How can a small helical protein grip a surface where aromatic and aliphatic side chains lie among charged groups and exposed loop backbone? It must cover the greasy parts without stranding polar atoms away from water. This site, on a BTB domain-containing protein from Diplodia seriata, poses that problem for a 63-residue minibinder.

Target sequence: MELPVTDANTFQMFVEWLYSRKLLLDPMEEELARMRMLPDLAFLYIFADNYDVPLLERDTMDAIISCAQKDYALPDSEVISHVYDNLPEDSPLCRLLAHEYARTGQALAGSPDDWPDRFVFEAFNATMRAKERRSALVRPAHDCTYHQHTTEAQKRACINR

Starting binder: MEELIKKIATGNMTEEDVKELKEFIKKSGRKALFAYLWQLLVKNPEITSEKVKEFLEFLESHR

Here is the predicted structure of the unmutated complex.
């Protein structure tokens, strides 16, 4: 069996999760964590999808939501493009990232060509919906909004946890 | 390009402005238009969704 190329940092995070079942250990300085954690978790989310590790996928999404709630720095265009290149078009992570850019109003650095079509359209649409409602976009919550469930039993287990 | 889109989105467009925008879309694609339009909305709270819808509807009618 031939495995996809996995960044060493991503694999280390996976191993640490296997032993501790935690992703938001504070092994680095606070400022570095605020800049690096969301990109690192995005790569781990892709890893979980590639290897079909549903518990890691859910735990990684929950960690991403926690980081977003703390206003950690959002990934740049290179990371966003990588996410969109490696996940399905309806992926919860793709939705979350576009919605967080729209919510925070963060400018798109560089050229529009550096950003995926679906990301730009989703962020634009989210901004338009917020203006129509005359309300701010809501911070992500710890619920099933950004989770994927393949069975009804998984969904009920997630809701009841 | 941001200034041109802002001018048009606020209703101050001329035939020359529309022609320039059409050439931009042909050259750069619809993603670039929406990226600049999104950034315009973020930077200018006074611009309403209604104005943006009018702008997009106008572009559709003048393809």
């Amino acid at each position: 069996m031939e495995l996809p190329v996995t960044d060493a940092n991503t694999f280390q995070m996976f191993v640490e999760w296997l032993y501790s079942r935690k992703l938001l250990l504070d092994p680095m300085e606070e400022e570095l964590a605020r800049m690096r954690m969301l990109p690192d978790l995005a790569f781990l989310y892709i890893f979980a999808d590639n290897y079909d590790v549903p518990l890691l996928e859910r735990d990684t999404m929950d960690a991403i939501i926690s980081c977003a709630q703390k206003d950690y720095a959002l990934p740049d265009s290179e990371v966003i493009s990588h996410v969109y290149d490696n996940l399905p078009e309806d992926s919860p992570l793709c939705r979350l990232l576009a919605h967080e850019y729209a919510r925070t109003g963060q400018a798109l650095a560089g050229s529009p060509d550096d950003w995926p079509d679906r990301f730009v359209f989703e962020a634009f649409n989210a901004t338009m919906r917020a203006k129509e409602r005359r309300s701010a976009l809501v911070r992500p919550a710890h619920d099933c909004t950004y989770h994927q469930h393949t069975t009804e039993a998984q969904k009920r287990a997630c809701i009841n946890r | 390009m941001e200034e041109l889109i802002k001018k048009i989105a606020t209703g101050n467009m001329t035939e020359e402005d529309v022609k320039e925008l059409k050439e931009f879309i042909k050259k750069s694609g619809r993603k670039a238009l929406f990226a600049y339009l999104w950034q315009l909305l973020v930077k200018n709270p006074e611009i309403t969704s209604e104005k943006v819808k009018e702008f997009l509807e106008f572009l559709e009618s003048h393809r």

All structures and outcomes here come from computation, with nothing measured by experiment. Residues numbered above 100 belong to the target, and all others mentioned belong to the binder. Each variant is built on and compared with the baseline, the best design so far.

Problem. Val42, in binder helix 3, rests against the target's Gly105. What is the expected affinity change for p.Val42Leu?

Solution. None to speak of, so the baseline stays. Leucine meets the same glycine, while Trp38 gains contact with Phe119 and Ala32 loses Pro112. The extra carbon apparently finds little to bury.

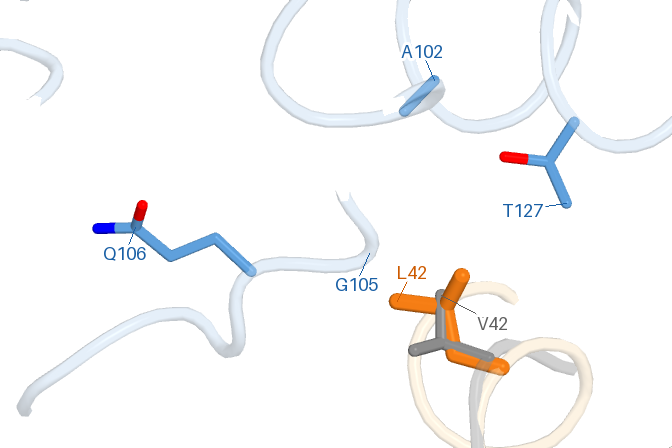
The p.Val42Leu edit near Gly105 and Thr127, with the old side chain gray, the new one orange and target residues blue. Throughout, dashed lines are the polar contacts of just the one model drawn; a bond that most other predictions lack is treated as absent in the text.

Problem. Phe34 touches Phe121 and Phe124, Gln39 touches Ala107 and hydrogen-bonds to the Leu108 backbone, and Val52 touches Phe124 and Met128. Report the expected binding outcome of p.Phe34Met, p.Gln39Met and p.Val52Leu together.

Solution. Likely much impaired relative to the baseline, which stays. The variant cannot be placed reliably on the target. Methionine supplies neither an aromatic ring nor an amide, so either loss may matter, as may crowding by leucine.

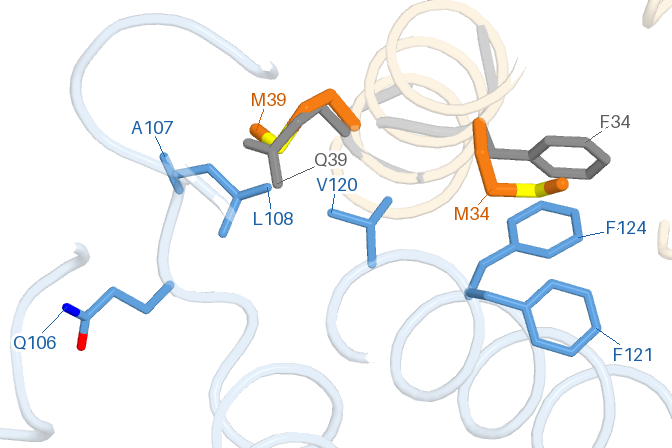
The p.Phe34Met and p.Gln39Met edits near target Ala107, Leu108, Phe121 and Phe124.

Problem. Trp38 sits among Tyr101, Ala102, Leu108, Ala123, Phe124 and Thr127, hydrogen-bonding to the last. After p.Trp38Ala, does predicted binding go down?

Solution. Yes, it is predicted to fall sharply, and the edit is dropped. No dependable complex emerges. A methyl group presumably leaves this largely hydrophobic pocket empty.

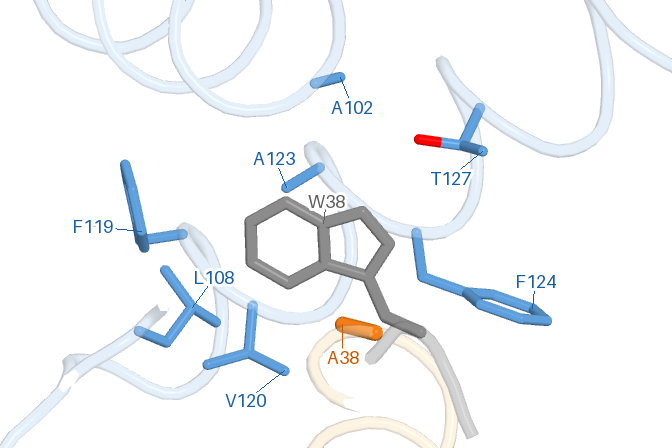
The p.Trp38Ala edit among target Ala102, Leu108, Phe124 and Thr127.

Problem. Tyr36 touches Pro112, Trp38 fills the pocket, Val42 meets Gly105, and Leu56 grazes Phe124. Is combining p.Tyr36Phe, p.Trp38Met, p.Val42Ala and p.Leu56Ala worthwhile?

Solution. Probably not; binding is predicted to fall steeply, and the baseline stands. The binder's placement becomes uncertain. Replacing the pocket's broad ring with flexible methionine is a plausible cause, although both alanines also remove hydrophobic bulk.

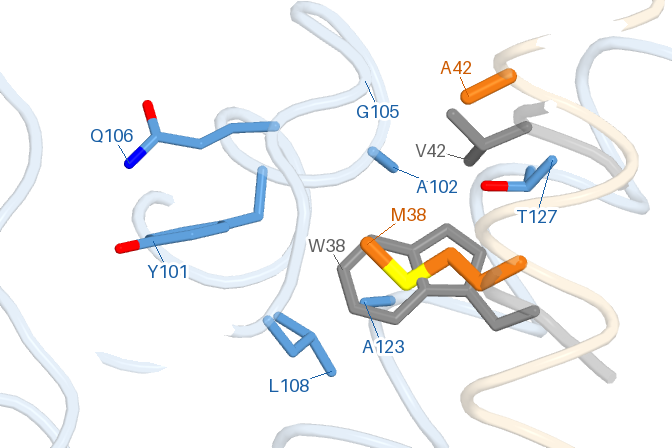
The p.Trp38Met and p.Val42Ala edits near target Tyr101, Gly105 and Leu108.

Problem. Tyr36, in helix 3, leans only on Pro112. Is it true that p.Tyr36Val would leave modelled binding unaffected?

Solution. Yes, essentially unaffected in the prediction, so tyrosine stays. Valine makes no lasting target contact, suggesting that this ring contributes little against the proline.

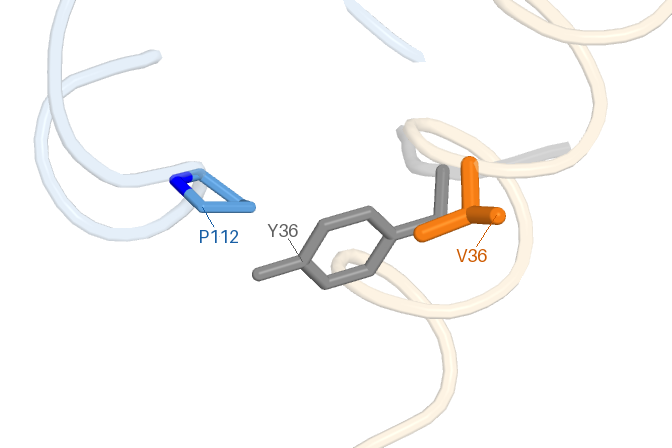
The p.Tyr36Val edit beside target Pro112.

Problem. Leu41 lies against Phe124, Thr127, Met128 and Lys131, the loop backbone at Pro45 hydrogen-bonds to Lys131, and Ser49 touches Met128. Do p.Leu41Gly, p.Pro45Met and p.Ser49Thr give better predicted affinity than the baseline has?

Solution. No, far poorer predicted affinity, and none is kept. No trustworthy arrangement is found. Glycine removes a well-packed side chain and may loosen helix 3, while losing proline may relax the loop; these effects cannot be separated here.

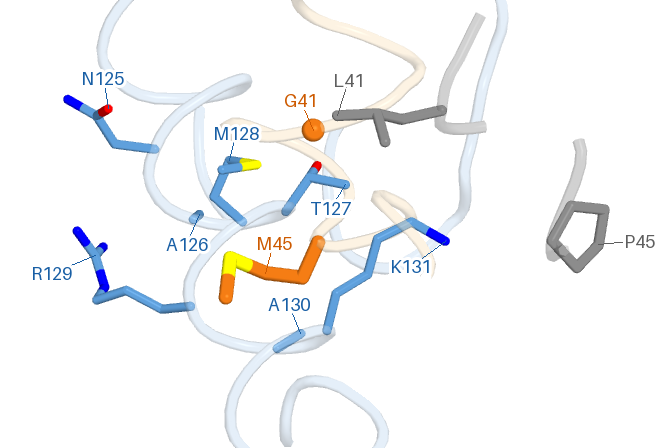
The p.Leu41Gly and p.Pro45Met edits, overlaid on the baseline pose, near target Thr127, Met128 and Lys131.

Problem. Lys22 has no regular target partner, Tyr36 touches Pro112, and Trp38 occupies the pocket. Lys53, in helix 4, touches Met128 and forms a salt bridge with Glu132. What is the expected affinity change for p.Lys22Val, p.Tyr36Ser, p.Trp38Phe and p.Lys53Tyr together?

Solution. An increase is expected, and all four enter the baseline. Phe38 retains Ala102, Leu108, Ala123 and Phe124 but loses Tyr101 and Thr127. Tyr53 lies against Met128 and Glu132, replacing the salt bridge with a hydrogen bond. Val22 and Ser36 make no steady contacts. A smaller ring seems sufficient for the pocket, and tyrosine may cover methionine better, but no edit earns individual credit.

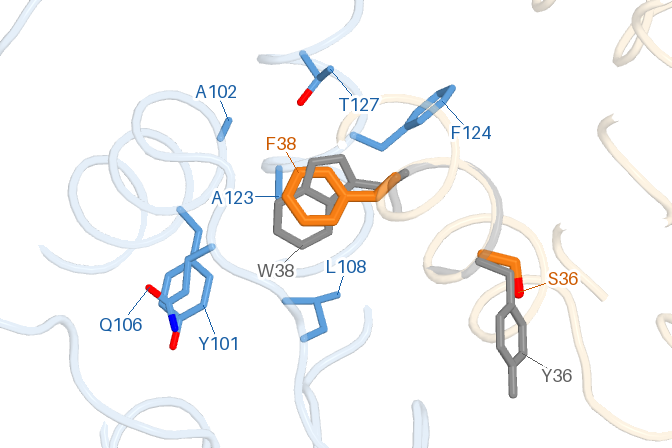
The p.Trp38Phe and p.Tyr36Ser edits with target Ala102, Leu108 and Phe124.

Problem. Phe38 now contacts Ala102, Leu108, Ala123 and Phe124. Report the expected binding outcome of p.Phe38Tyr.

Solution. Likely improved relative to the baseline, so tyrosine is adopted. It keeps those contacts and hydrogen-bonds to the backbones of Tyr101 and Gln106. Since only a hydroxyl is added, satisfying these polar groups probably explains the gain.

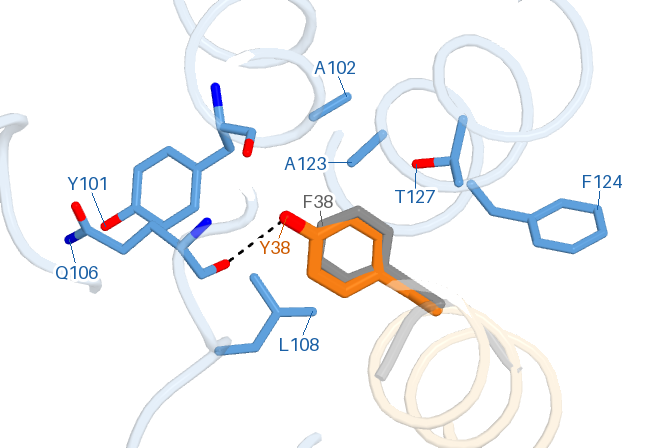
The p.Phe38Tyr edit among target Tyr101, Gln106 and Leu108.

Problem. Ala35 sits by Pro112, Tyr38 bonds to the pocket's backbone, Leu41 lies against Phe124, Thr127, Met128 and Lys131, and Glu50 brushes Arg134. After p.Ala35Leu, p.Tyr38Phe, p.Leu41Lys and p.Glu50Leu, does predicted binding go down?

Solution. Yes, a large drop is predicted, and the baseline holds. The complex is too uncertain to read contacts from. Lysine may bury a charge where leucine fitted, and Leu35 may be too bulky, on top of the lost hydroxyl.

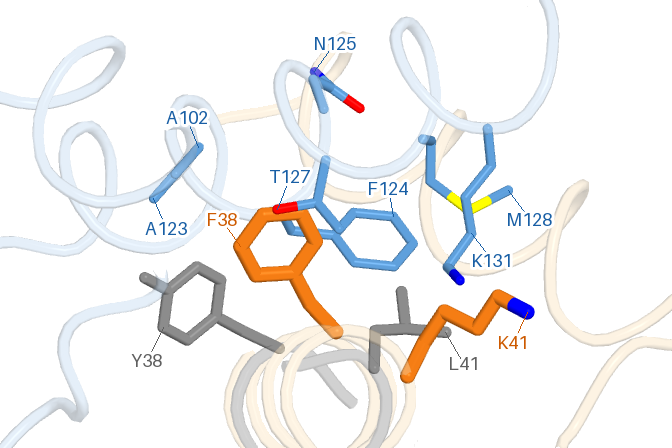
The p.Tyr38Phe and p.Leu41Lys edits, overlaid on the baseline pose, near target Phe124, Met128 and Lys131.

Problem. Along helix 3, Ala35 meets Pro112, Tyr38 the pocket, Leu41 the patch around Thr127, and Val42 Gly105. Is combining p.Ala35Ile, p.Tyr38Phe, p.Leu41Lys and p.Val42Ile worthwhile?

Solution. Probably not; much weaker binding is predicted, so the edits are discarded. Again no reliable placement results. Both this variant and the previous one enlarge position 35, remove the hydroxyl and put a positive charge near Lys131, so the blame cannot be assigned singly.

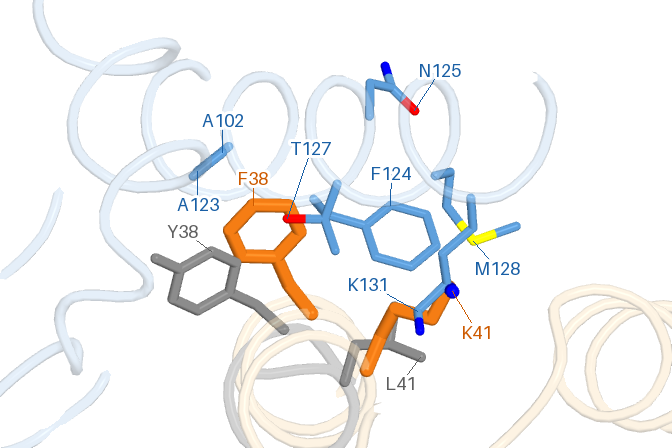
The p.Tyr38Phe and p.Leu41Lys edits, superimposed on the baseline pose, with target Phe124, Thr127 and Lys131.

Problem. Tyr38 bonds to the Tyr101 and Gln106 backbones, Gln39 engages Ala107 and Leu108, and Ser49 touches Met128. Is it true that p.Tyr38Phe, p.Gln39Asn and p.Ser49Ala would leave modelled binding unaffected?

Solution. No, modelled binding rises, and this becomes the baseline. Phe38 loses the hydrogen bonds and touches Tyr101, Ala102, Leu108, Ala123 and Thr127. Asn39 preserves glutamine's contacts, including the backbone bond, and Ala49 meets Lys131 and Glu132. Val42 gains Ala107, while Leu41 loses Met128. Because tyrosine outperforms phenylalanine in isolation, the shorter amide or the helix-favoring alanine probably compensates, perhaps by reseating the binder.

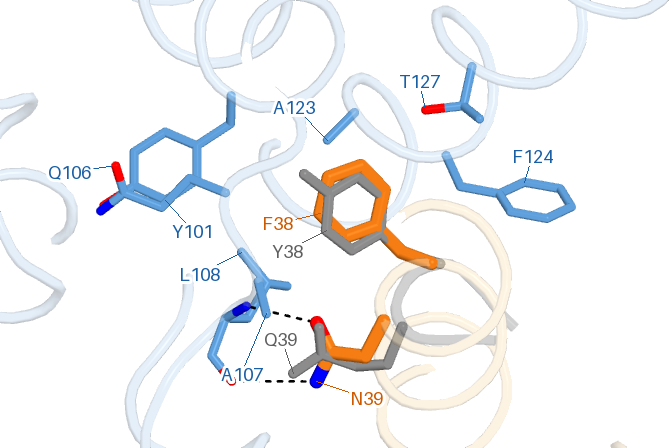
The p.Tyr38Phe and p.Gln39Asn edits near target Tyr101, Ala107 and Leu108.

Problem. Lys6 in helix 1, Ser36 in helix 3 and Lys51 in helix 4 lack consistent target contacts. Do p.Lys6Tyr, p.Ser36Tyr and p.Lys51Gln give better predicted affinity than the baseline has?

Solution. No, about equal predicted affinity, and the baseline is unchanged. Tyr36 regains Pro112 and Lys31 adds a hydrogen bond to that proline's backbone, while Tyr6 and Gln51 find no partner. Added contacts evidently need not bring a gain.

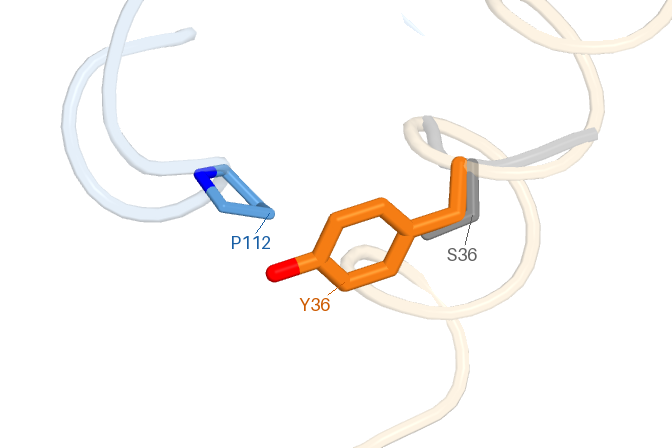
The p.Ser36Tyr edit beside target Pro112.

Problem. Glu16 in helix 2, like Leu33 and Ser36 in helix 3, has no persistent target contact. What is the expected affinity change for p.Glu16Asp, p.Leu33Phe and p.Ser36Tyr together?

Solution. An increase is expected, and all three are carried forward. Tyr36 and Lys31 engage Pro112 as in the previous variant, and Val52 loses Phe124. Asp16 and Phe33 stay off the target, so the contacts do not explain the gain; altered packing within the binder is one possibility.

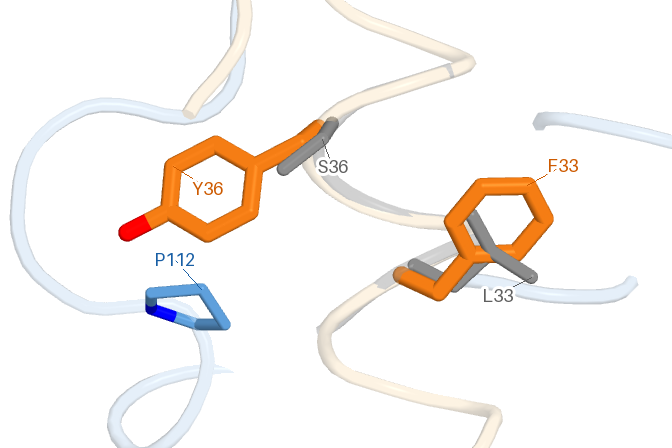
The p.Ser36Tyr and p.Leu33Phe edits with target Pro112.

Problem. Ile47, in the loop between helices 3 and 4, hydrogen-bonds through its backbone to Lys131. Report the expected binding outcome of p.Ile47Glu.

Solution. Likely severely impaired relative to the baseline, so isoleucine stays. Both Glu47 and Pro45 lack the bond to Lys131, Ala49 loses Glu132, and Lys31 loses its bond to Pro112, although Leu41 regains Met128. Isoleucine probably braces the loop through hydrophobic packing that glutamate cannot supply. A backbone contact can thus depend on the side chain behind it.

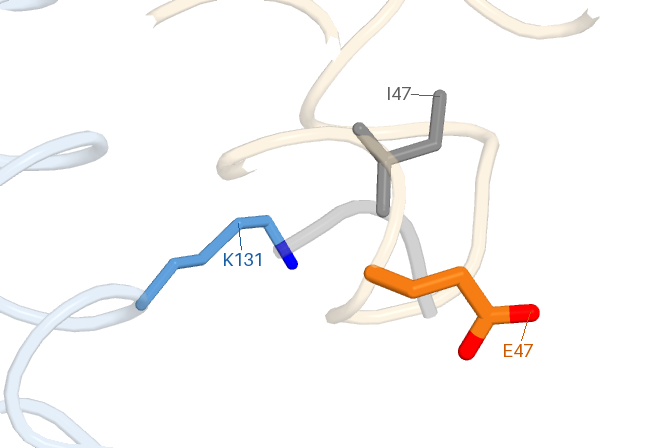
The p.Ile47Glu edit beside target Lys131.

Problem. Lys51 and Phe55 in helix 4, and the terminal Arg63, make no sustained target contacts. After p.Lys51Gln, p.Phe55Met and p.Arg63Ser, does predicted binding go down?

Solution. No, it is predicted to go up instead, and the baseline takes all three. None of the new residues engages the target, but Val52 recovers Phe124. Helix 4 may settle differently, or reduced positive charge may help; the cause is unresolved.

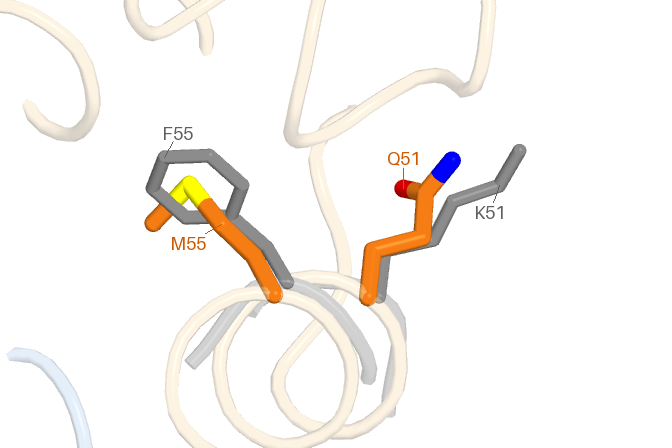
The p.Lys51Gln and p.Phe55Met edits, with no target residue near enough to draw.

Problem. Lys31 forms a salt bridge with Asp117, touches Val120 and bonds to the Pro112 and Trp115 backbones. Tyr36 touches Pro112, and Leu37 touches Phe124. Is combining p.Lys31Glu, p.Tyr36Trp and p.Leu37Gln worthwhile?

Solution. Probably not; binding is predicted to fall heavily, and the baseline remains. No convincing complex is obtained. Glutamate would likely repel Asp117 and cannot donate lysine's hydrogen bonds, while glutamine sets a polar group against an aromatic ring. Their shares, and tryptophan's, are unknown.

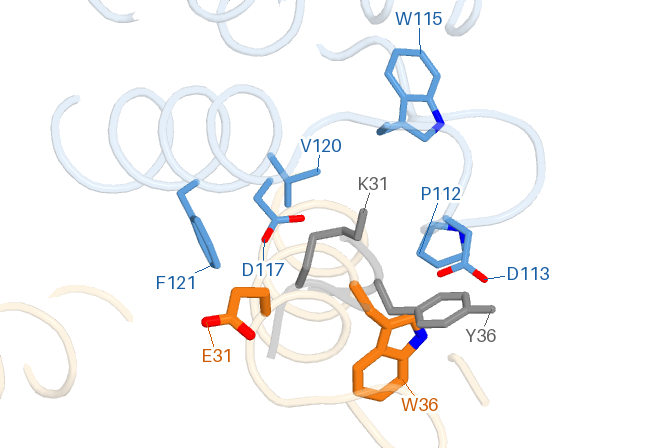
The p.Lys31Glu and p.Tyr36Trp edits, overlaid on the baseline pose, near target Pro112, Trp115 and Asp117.

The best design overall carries p.Glu16Asp, p.Lys22Val, p.Leu33Phe, p.Trp38Phe, p.Gln39Asn, p.Ser49Ala, p.Lys51Gln, p.Lys53Tyr, p.Phe55Met and p.Arg63Ser. It is predicted to bind far better than the start, with a confidently modelled interface.

Final binder: MEELIKKIATGNMTEDDVKELVEFIKKSGRKAFFAYLFNLLVKNPEITAEQVYEMLEFLESHS

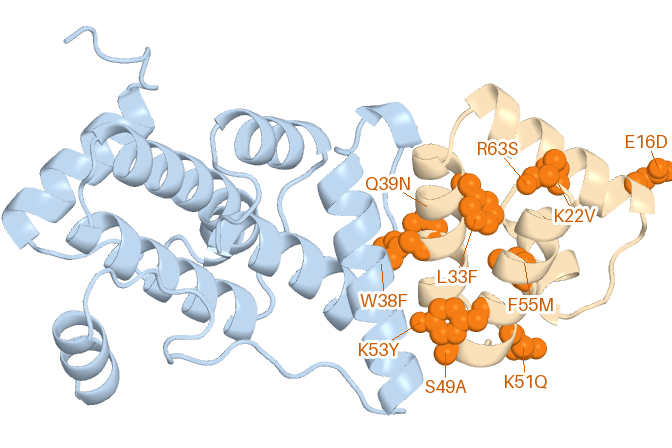
The final complex, with the target pale blue, the binder pale orange and side chains that differ from the start as orange spheres.

The predictions favor a hydrophobic face on helix 3, centered on an aromatic residue at position 38. Tryptophan, phenylalanine and tyrosine all fit there, with tyrosine ahead of phenylalanine in direct comparison. Phe34, Leu37, Leu41 and helix 4's Val52 surround the target's Phe124, although their individual importance is inferred from combined edits. Positions 36 and 42 tolerate some change.

Around this core, the favored design has complementary polar groups: Lys31 for Asp117, an amide at 39 for the Leu108 backbone, Glu50 for Arg134, Tyr53 for Glu132, and the backbone of Pro45 and Ile47 for Lys131. The predictions argue most directly against alanine at 38 and glutamate at 47. Less directly, they discourage a negative charge at 31, bulk at 35, a polar residue at 37, and glycine or lysine at 41.